A nanobody against an ester cyclase from Nitrososphaerota

The binder covered a pocket in the target, an ester cyclase from Nitrososphaerota, together with the loops around its mouth. Helices and strands lined this pocket with aromatic and polar side chains, while the loops offered hydrophobic patches and exposed backbone. The binder, a 118-residue nanobody, reached inside with its third complementarity-determining region (CDR3), as CDR1, CDR2 and parts of the framework met the rim.

Target sequence: MSQVETNKAVIQRYFEAYNTKNETIFDEIIAPDYIDHGQTAFMGSPGRGVTGAKNDLKNSLDKFDELNHVVEAMIASPAHPDLVGAYWRGSLRPKSTSDTHQSNEKINLSGVSIYRIQNGKMVETWNVIDFPVKQT

Starting binder sequence: QVQLVESGGGLVQAGGSLRLSCVVSGSVFWVFGMGWYRQAPGKQRELVAAIKGNGRLVYVDSVKGRFTISKDNAKKTVYLQMNSLKPEDTADYFCNLDYIGPGGFSVWGQGTQVTVSS

Computed backbone of the complex, before any changes:
């Protein structure tokens, strides 16, 4: 399997962890120095690495009854063999709260992420998110 | 696309109170974790208080019993009630919003200055 194919498989396993609610996948695919630049240093999170990734998943599961993300496309270049760009779509159903009038209506979003993969493990993530924000 | 606007900062005497507000634009406010951070001159930004998406509250030890974080989902607003203010609370206070998941992100407001005089 080429480096590009191996790196893309790591990204698919990352999304699988969320879609199947299985944090143990992170033991296999997350580097000890891993950082998600979109999620770092938030809310007393333990920070980086495998522990950080597992905490991020736990926090997502605390918020959503349904959580499904699909990688639509991945782009890589031999000139940057450790980088993969991915376009993905997400579908989430928030848990209800008793103190709001908001429904637990499904939320659709999409984004573009860049991943750095080294030695078969995810080291860094950068994200740009497209939210369905109503603006005039 | 998501914007955070802080207000309510100002100059106050030690022992006084201030209430900070953070208004969030966007349709998904209540599913995110929200928090207040502060940065004093020459120091790194530090967590002050947070509401996790599941409603759990977090406070740094130095503000427990004095500061209260709350939210109003209908107004898409997060509050920080600051009582018994001390000069060491002087800082720029920033509102933060996180989405946690694949492709997570963080949004920061512009900040509001709090100055506590002795």
């Amino acid at each position: 399997m080429s480096q590009v194919e191996t790196n893309k498989a790591v990204i698919q396993r990352y999304f699988e962890a969320y879609n199947t609610k299985n944090e143990t996948i992170f033991d296999e695919i997350i580097a000890p120095d891993y950082i998600d630049h979109g999620q770092t240093a938030f809310m007393g999170s333990p920070g980086r690495g495998v522990t950080g990734a597992k905490n991020d998943l736990k926090n997502s599961l605390d918020k959503f009854d349904e959580l499904n993300h699909v990688v639509e496309a991945m782009i890589a270049s031999p000139a940057h063999p450790d980088l993969v760009g991915a376009y993905w779509r997400g579908s989430l159903r928030p848990k209800s709260t008793s103190d709001t009038h908001q429904s637990n209506e499904k939320i659709n979003l999409s984004g573009v992420s860049i991943y750095r993969i080294q030695n078969g493990k995810m080291v860094e993530t950068w994200n740009v998110i497209d939210f369905p924000v109503k603006q005039t | 696309q998501v914007q955070l606007v802080e207000s309510g900062g100002g100059l106050v005497q030690a022992g006084g109170s201030l209430r900070l507000s953070c208004v969030v634009s966007g349709s998904v406010f209540w599913v995110f974790g929200m928090g207040w951070y502060r940065q004093a001159p020459g120091k790194q930004r530090e967590l002050v208080a947070a509401i996790k998406g599941n409603g759990r509250l977090v406070y740094v030890d130095s503000v427990k019993g004095r500061f209260t974080i709350s939210k109003d989902n209908a107004k898409k607003t997060v509050y920080l009630q600051m009582n018994s203010l001390k000069p060491e609370d002087t800082a720029d206070y920033f509102c933060n919003l996180d989405y946690i998941g694949p492709g997570g992100f963080s949004v920061w407001g512009q900040g509001t200055q709090v100055t506590v005089s002795s």

None of these binders was made or assayed, so every structure and outcome is a computed prediction. Residues are numbered sequentially along each chain, not by an antibody scheme. Each mutant was built on the baseline, meaning the best design up to that point, and compared with it.

Mutant 1. The predicted effect of G53S+G103S+F105Y on affinity was beneficial. In CDR3, Gly103 had only grazed the pocket, whereas Ser103 rested against target Trp88 and Asn127 and hydrogen-bonded to target Ser113. In CDR2, Ser53 packed against target Lys63, and its backbone bonded to target Gln102. Binder Tyr105 kept the phenylalanine's contacts. A hydroxyl finding a polar partner in the pocket plausibly helped, though no substitution was isolated. This mutant became the baseline.

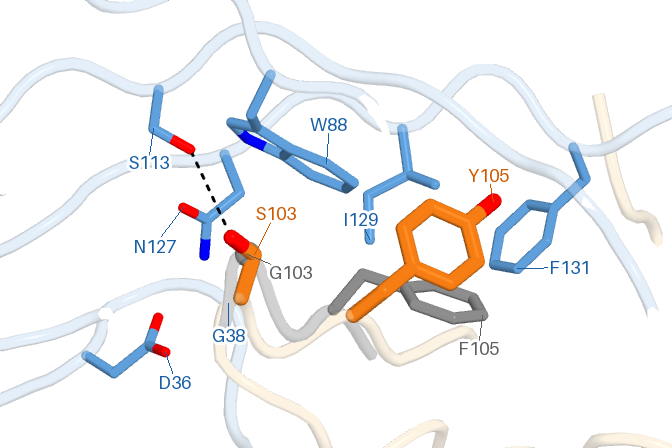
G103S and F105Y near target Trp88, Ser113, Asn127 and Phe131, with old side chains gray, new ones orange and target residues blue. In every panel, a dashed line is a polar contact in that particular model; a bond that most other predictions lack is treated as absent in the text.

Mutant 2. As a result of D98F+I100Y+G101Y, much predicted affinity was lost. In the baseline's CDR3, Asp98 had touched target Phe42, Ile100 had lain against target Asp56 and Asn59, and the Gly101 backbone had bonded to target Tyr18. The mutant could not be placed reliably. Three added aromatic rings may have overfilled the site, and the baseline was kept.

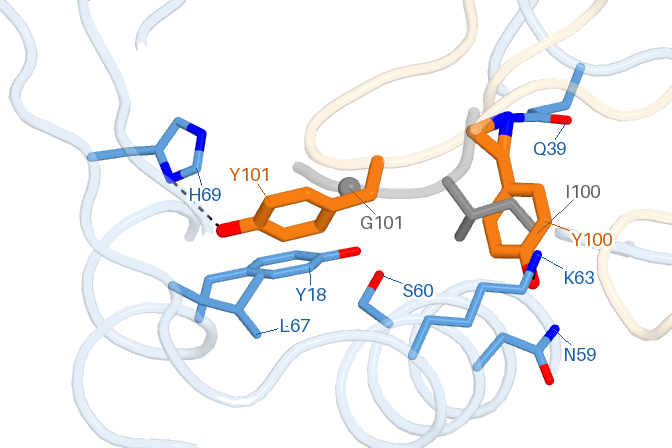
I100Y and G101Y with target Tyr18, Asn59, Ser60 and His69.

Mutant 3. Computed affinity following Y105H turned out far lower. Tyr105 in CDR3 had covered target Ile129 and Phe131 while pairing its backbone with target Gly38. No trustworthy binding geometry emerged for histidine. Its smaller, more polar ring probably suited that hydrophobic patch poorly, and tyrosine stayed.

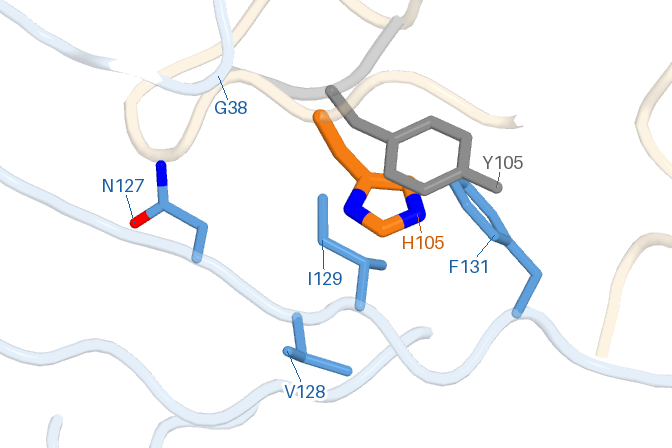
Y105H with target Gly38, Ile129 and Phe131.

Mutant 4. In terms of predicted binding, G101M made the binder far inferior to the baseline. Gly101, near the CDR3 tip, had bonded to target Tyr18 through its backbone, and the mutant's placement was uncertain. Glycine takes little room and permits unusual backbone angles, either of which may have mattered here. It was retained.

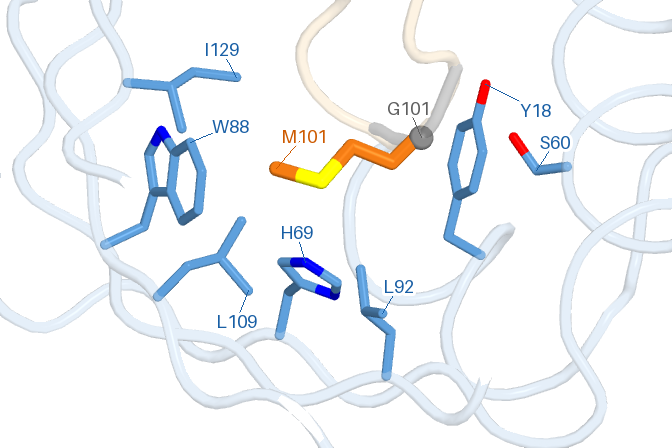
G101M with target Tyr18, Ser60, His69 and Trp88.

Mutant 5. With V28I+W30G+S103G, modelled affinity worsened sharply. In CDR1, Val28 had contacted target Phe131 and Pro132, and Trp30 had contacted target Ser103 and Ile107. The binder's own Ser103 had bonded to target Ser113. No dependable complex was obtained. Removing both a large ring at the rim and a hydroxyl in the pocket could explain the loss, and the set was dropped.

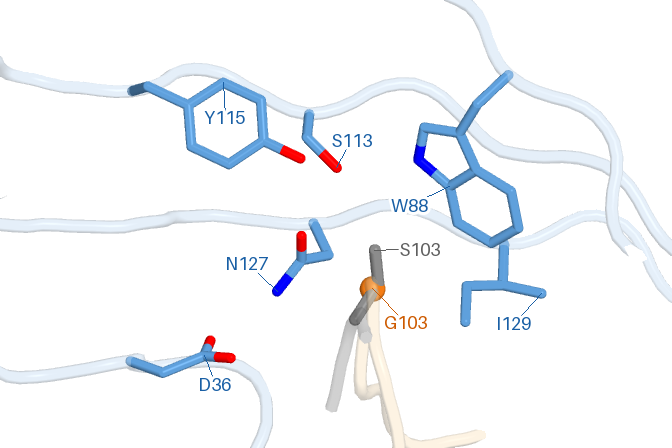
S103G with target Trp88, Ser113 and Asn127.

Mutant 6. Due to V31Q+K52N+N96G, the predicted interaction was severely undermined. Val31 in CDR1 had leaned on target Ile107, Lys52 in CDR2 had met target Met43, and Asn96 in CDR3 had brushed target Phe42. Polar amides may have served the first two hydrophobic partners badly, but without a credible bound structure the cause remained open. The baseline stood.

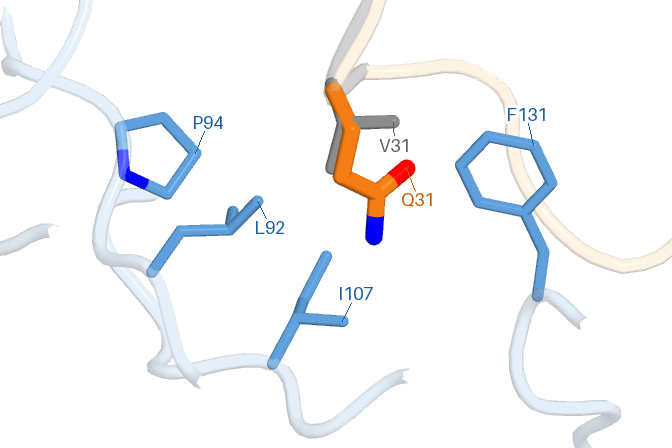
V31Q, laid onto the earlier design's pose, with target Pro94, Ile107 and Phe131.

Mutant 7. The expected effect of V31F on affinity was detrimental. Val31 in CDR1 had packed against target Ile107, and phenylalanine additionally reached target Phe64, Pro94 and Phe131. These contacts did not explain the decline, a reminder that touching more residues need not mean fitting better. Valine was kept.

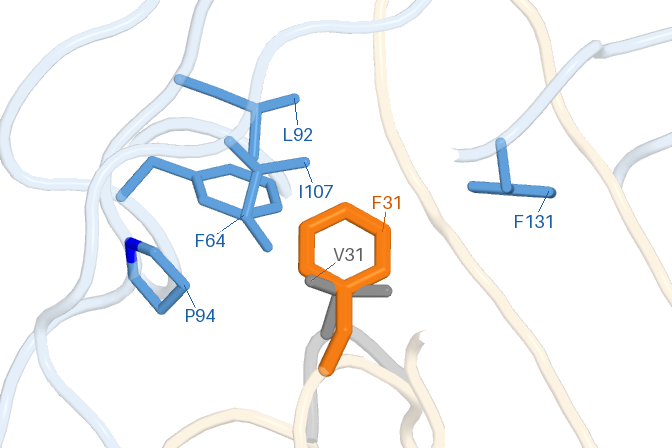
V31F with target Phe64, Pro94, Ile107 and Phe131.

Mutant 8. As a result of K52V+R56Y+S106L, a great deal of computed affinity was lost. In CDR2, Lys52 had rested on target Met43, and Arg56 had formed a salt bridge with target Asp62. Ser106 in CDR3 had bonded to the backbone of target Gly38 through both backbone and hydroxyl. The mutant had no well-defined position, perhaps because the charge pairing and hydroxyl disappeared together. It was set aside.

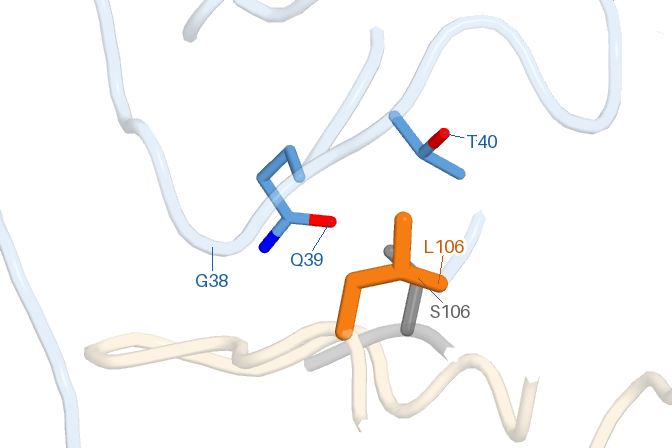
S106L with target Gly38, Gln39 and Thr40.

Mutant 9. Predicted affinity following I100Y turned out lower. Like the CDR3 isoleucine, tyrosine touched target Asn59 and kept a backbone bond to target Ser60, but it traded target Asp56 for Gln39 and Phe42. The compact, branched side chain may have fitted the helix better, and it was retained. This milder loss suggested that I100Y alone did not account for mutant 2.

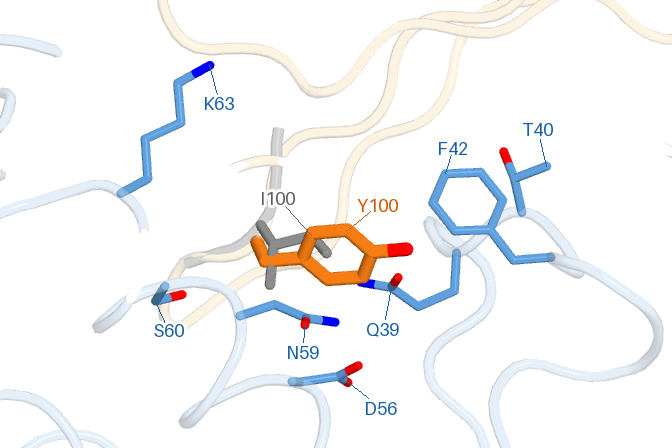
I100Y with target Gln39, Phe42, Asp56 and Asn59.

Mutant 10. In terms of modelled binding, V31H+K52L+Y105K left the binder far inferior to the baseline. Binder Val31, Lys52 and Tyr105 had all packed against hydrophobic target residues, and no convincing arrangement was found for their replacements. Given mutant 3, a charge beside target Ile129 and Phe131 was a reasonable suspect, though not an isolated one. Nothing was carried forward.

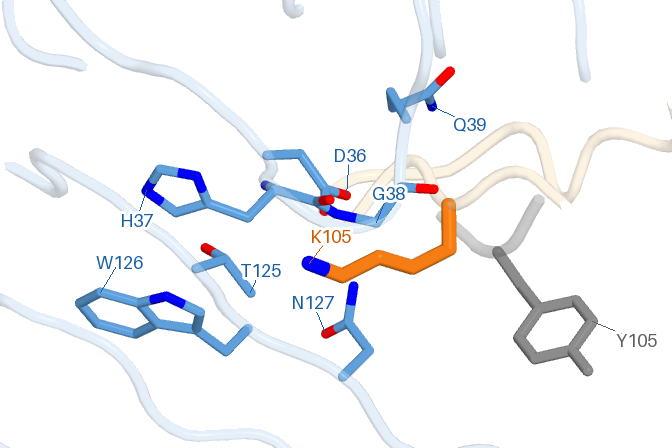
Y105K, laid onto the earlier design's pose, with target Asp36, Gly38 and Asn127.

Mutant 11. With N54E, predicted affinity was roughly maintained. Asn54 in CDR2 had hydrogen-bonded to target Asp62 and Thr97 and packed against target Lys63, whereas glutamate only skimmed that lysine. Elsewhere, binder Leu47 gained target Phe42, and binder Val28 lost target Phe131 and Pro132. The asparagine's bonds seemed dispensable, perhaps because water competes for such partners at an interface edge. The baseline was unchanged.

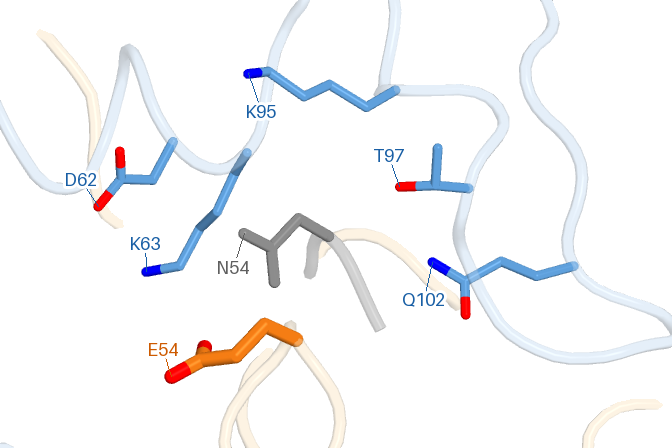
N54E with target Asp62, Lys63 and Thr97.

Mutant 12. Due to M34V+D98E+G104S, the modelled interaction was greatly reinforced. In CDR3, Asp98 had touched target Phe42, while the longer Glu98 lay against target Gln39 and bonded to the backbone and side chain of target Thr40. Binder Ser104 preserved glycine's backbone bonds to target Asp36 and Asn127, added a side-chain bond to that aspartate, and nestled against target Gly38 and Gln39. Position 34 in CDR1 had no consistent target contact before or after. The new polar contacts offered the likeliest explanation, although individual contributions were unresolved. All three substitutions entered the baseline.

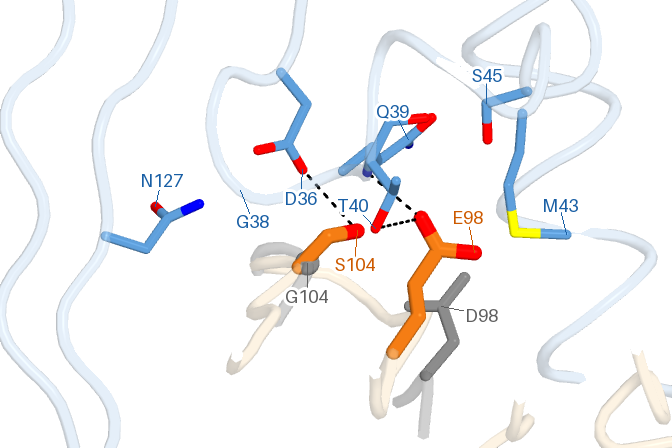
G104S and D98E with target Asp36, Gln39, Thr40 and Asn127.

Mutant 13. The computed effect of V28P+V31I+G101S on affinity was detrimental. In CDR1, Pro28 still touched target Pro132 but lost valine's backbone bond to it, while Ile31 added contacts with target Lys63 and Phe64. Binder Ser101 kept the backbone bond to target Tyr18. Proline's lack of an amide hydrogen, or crowding at the CDR3 tip, may have outweighed the additions. The set was rejected.

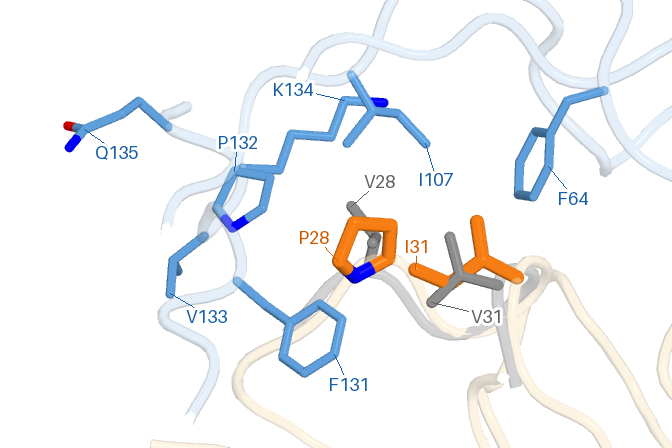
V28P and V31I with target Phe64, Ile107, Phe131 and Pro132.

Mutant 14. As a result of G55S+L97M+S106D, much of the expected affinity was lost. Binder positions 55 and 97 made no lasting target contact in either form. Asp106 in CDR3 kept the backbone pairing with target Gly38 and bonded to target Thr40 and Ala41, while binder Glu98 lost its bond to that threonine's backbone. Neighbouring carboxylates may have competed for one loop, but the contacts did not clearly explain so large a drop. The baseline remained.

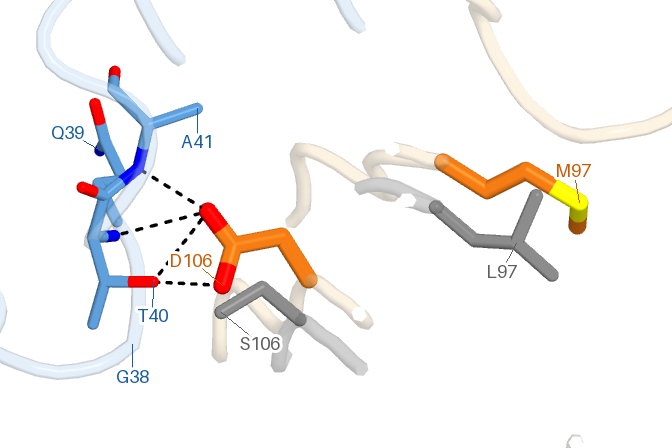
S106D and L97M with target Gly38, Thr40 and Ala41.

Mutant 15. Modelled affinity following F32Y+P102F+S104V turned out far lower. Phe32 in CDR1 had contacted target Phe131, Pro102 at the CDR3 tip had sat among target Tyr18, Leu67 and His69, and binder Ser104 had bonded to target Asp36. The mutant could not be positioned with confidence. Extra bulk in the pocket and the missing serine hydroxyl were plausible causes. None of these substitutions was kept.

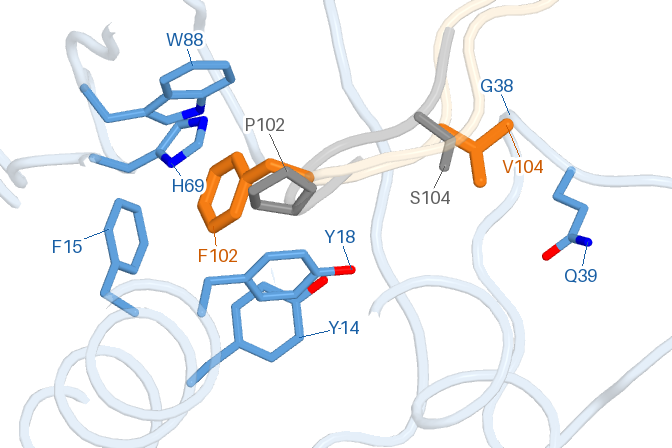
P102F and S104V with target Tyr14, Tyr18, Gln39 and His69.

Mutant 16. In terms of predicted binding, S27F+S103H+Y105M put the binder about on par with the baseline. Ser27 in CDR1 had scarcely reached the target, whereas Phe27 lay against target Ile107, Pro132, Val133 and Lys134. Binder His103 bonded to target Tyr115 instead of Ser113, and binder Met105 covered target Val128, Ile129 and Phe131 as tyrosine had. Binder Val28 lost its backbone bond to target Pro132. Gains and losses may have cancelled, but position 105 apparently did not require a ring. The baseline was retained.

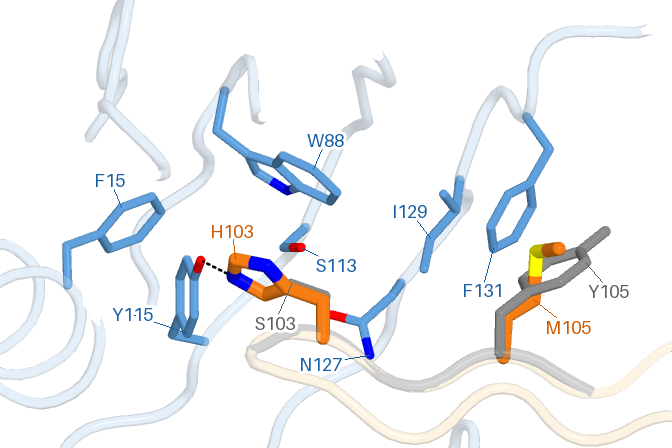
S103H and Y105M with target Trp88, Tyr115, Ile129 and Phe131.

Mutant 17. With S27T+F32Y+S104Y, computed affinity worsened greatly. Binder Thr27 made no stable contact, and binder Tyr32 still met target Phe131. Tyr104 in CDR3 lost the serine's bonds to target Asp36 and Asn127 and merely brushed target Asp56, as the whole binder shifted. A large ring probably could not fit the serine's site, although F32Y, shared with mutant 15, could not be cleared. The mutant was discarded.

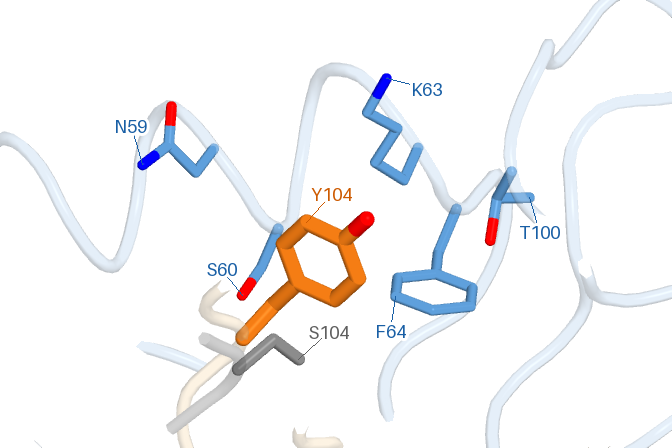
S104Y, with the old binder laid onto the new pose, near target Asn59, Ser60, Lys63 and Phe64.

Mutant 18. Due to G33L, the predicted interaction was reinforced. Gly33 in CDR1 had made no persistent contact, whereas leucine packed against target Phe42 and Lys63. The backbone of binder Trp30 also gained a bond to that lysine, and binder Ser53 gained one to target Asn59. Leucine probably filled a gap between an aromatic ring and the lysine's hydrocarbon stem. This substitution joined the baseline.

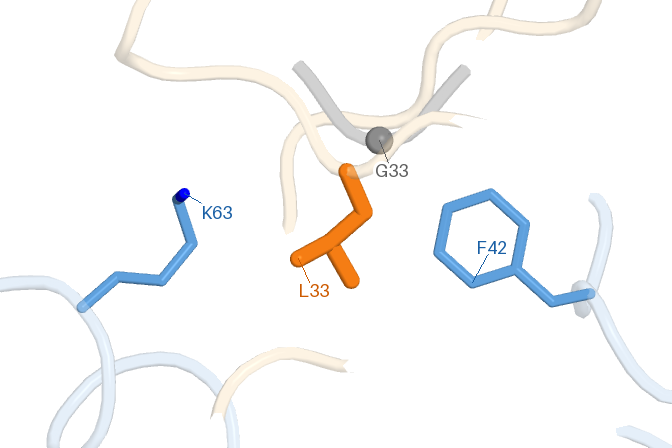
G33L with target Phe42 and Lys63.

The best design overall was mutant 18, which carried G33L+M34V+G53S+D98E+G103S+G104S+F105Y relative to the start. It was predicted to bind far better than the starting design, and its interface was modelled with confidence.

Final binder sequence: QVQLVESGGGLVQAGGSLRLSCVVSGSVFWVFLVGWYRQAPGKQRELVAAIKSNGRLVYVDSVKGRFTISKDNAKKTVYLQMNSLKPEDTADYFCNLEYIGPSSYSVWGQGTQVTVSS

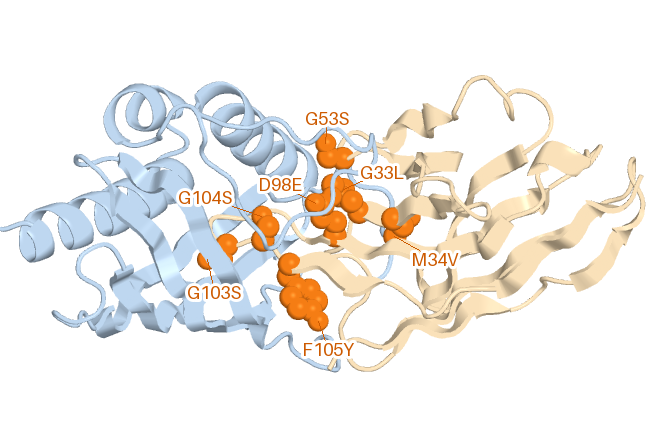
The whole final complex, with the target pale blue, the binder pale orange and side chains that differ from the start as orange spheres.

The predictions favored a compact CDR3 in the pocket. Binder Ile100 lay along the target helix bearing Asp56 and Asn59, Gly101 offered its backbone to target Tyr18, and Pro102 sat among the pocket's aromatic rings. Polar partners flanked this tip: binder Ser103 for target Ser113, Ser104 for target Asp36, Glu98 for target Thr40, and Ser106 for target Gly38. The first three arrived in combined mutants, so their individual value was inferred, and histidine at 103 was tolerated in one combination.

At the rim, the predictions favored hydrophobic side chains. Binder Tyr99 and Tyr105 covered target Ile129 and Phe131, with phenylalanine or methionine apparently acceptable at 105. In CDR1, Val28, Trp30, Val31 and Phe32 covered the target patch around Ile107, Phe131 and Pro132, while Leu33 joined framework Tyr37 and Leu47 around target Phe42.

Single substitutions argued against phenylalanine at binder position 31, tyrosine at 100, methionine at 101 and histidine at 105. Combined mutants cautioned, less directly, against proline at 28, bulk at 102 or 104, and charge at 105 or 106. Added size was favored where it appeared to fill vacant space or reach a polar partner, and extra contacts alone were a poor guide to predicted affinity.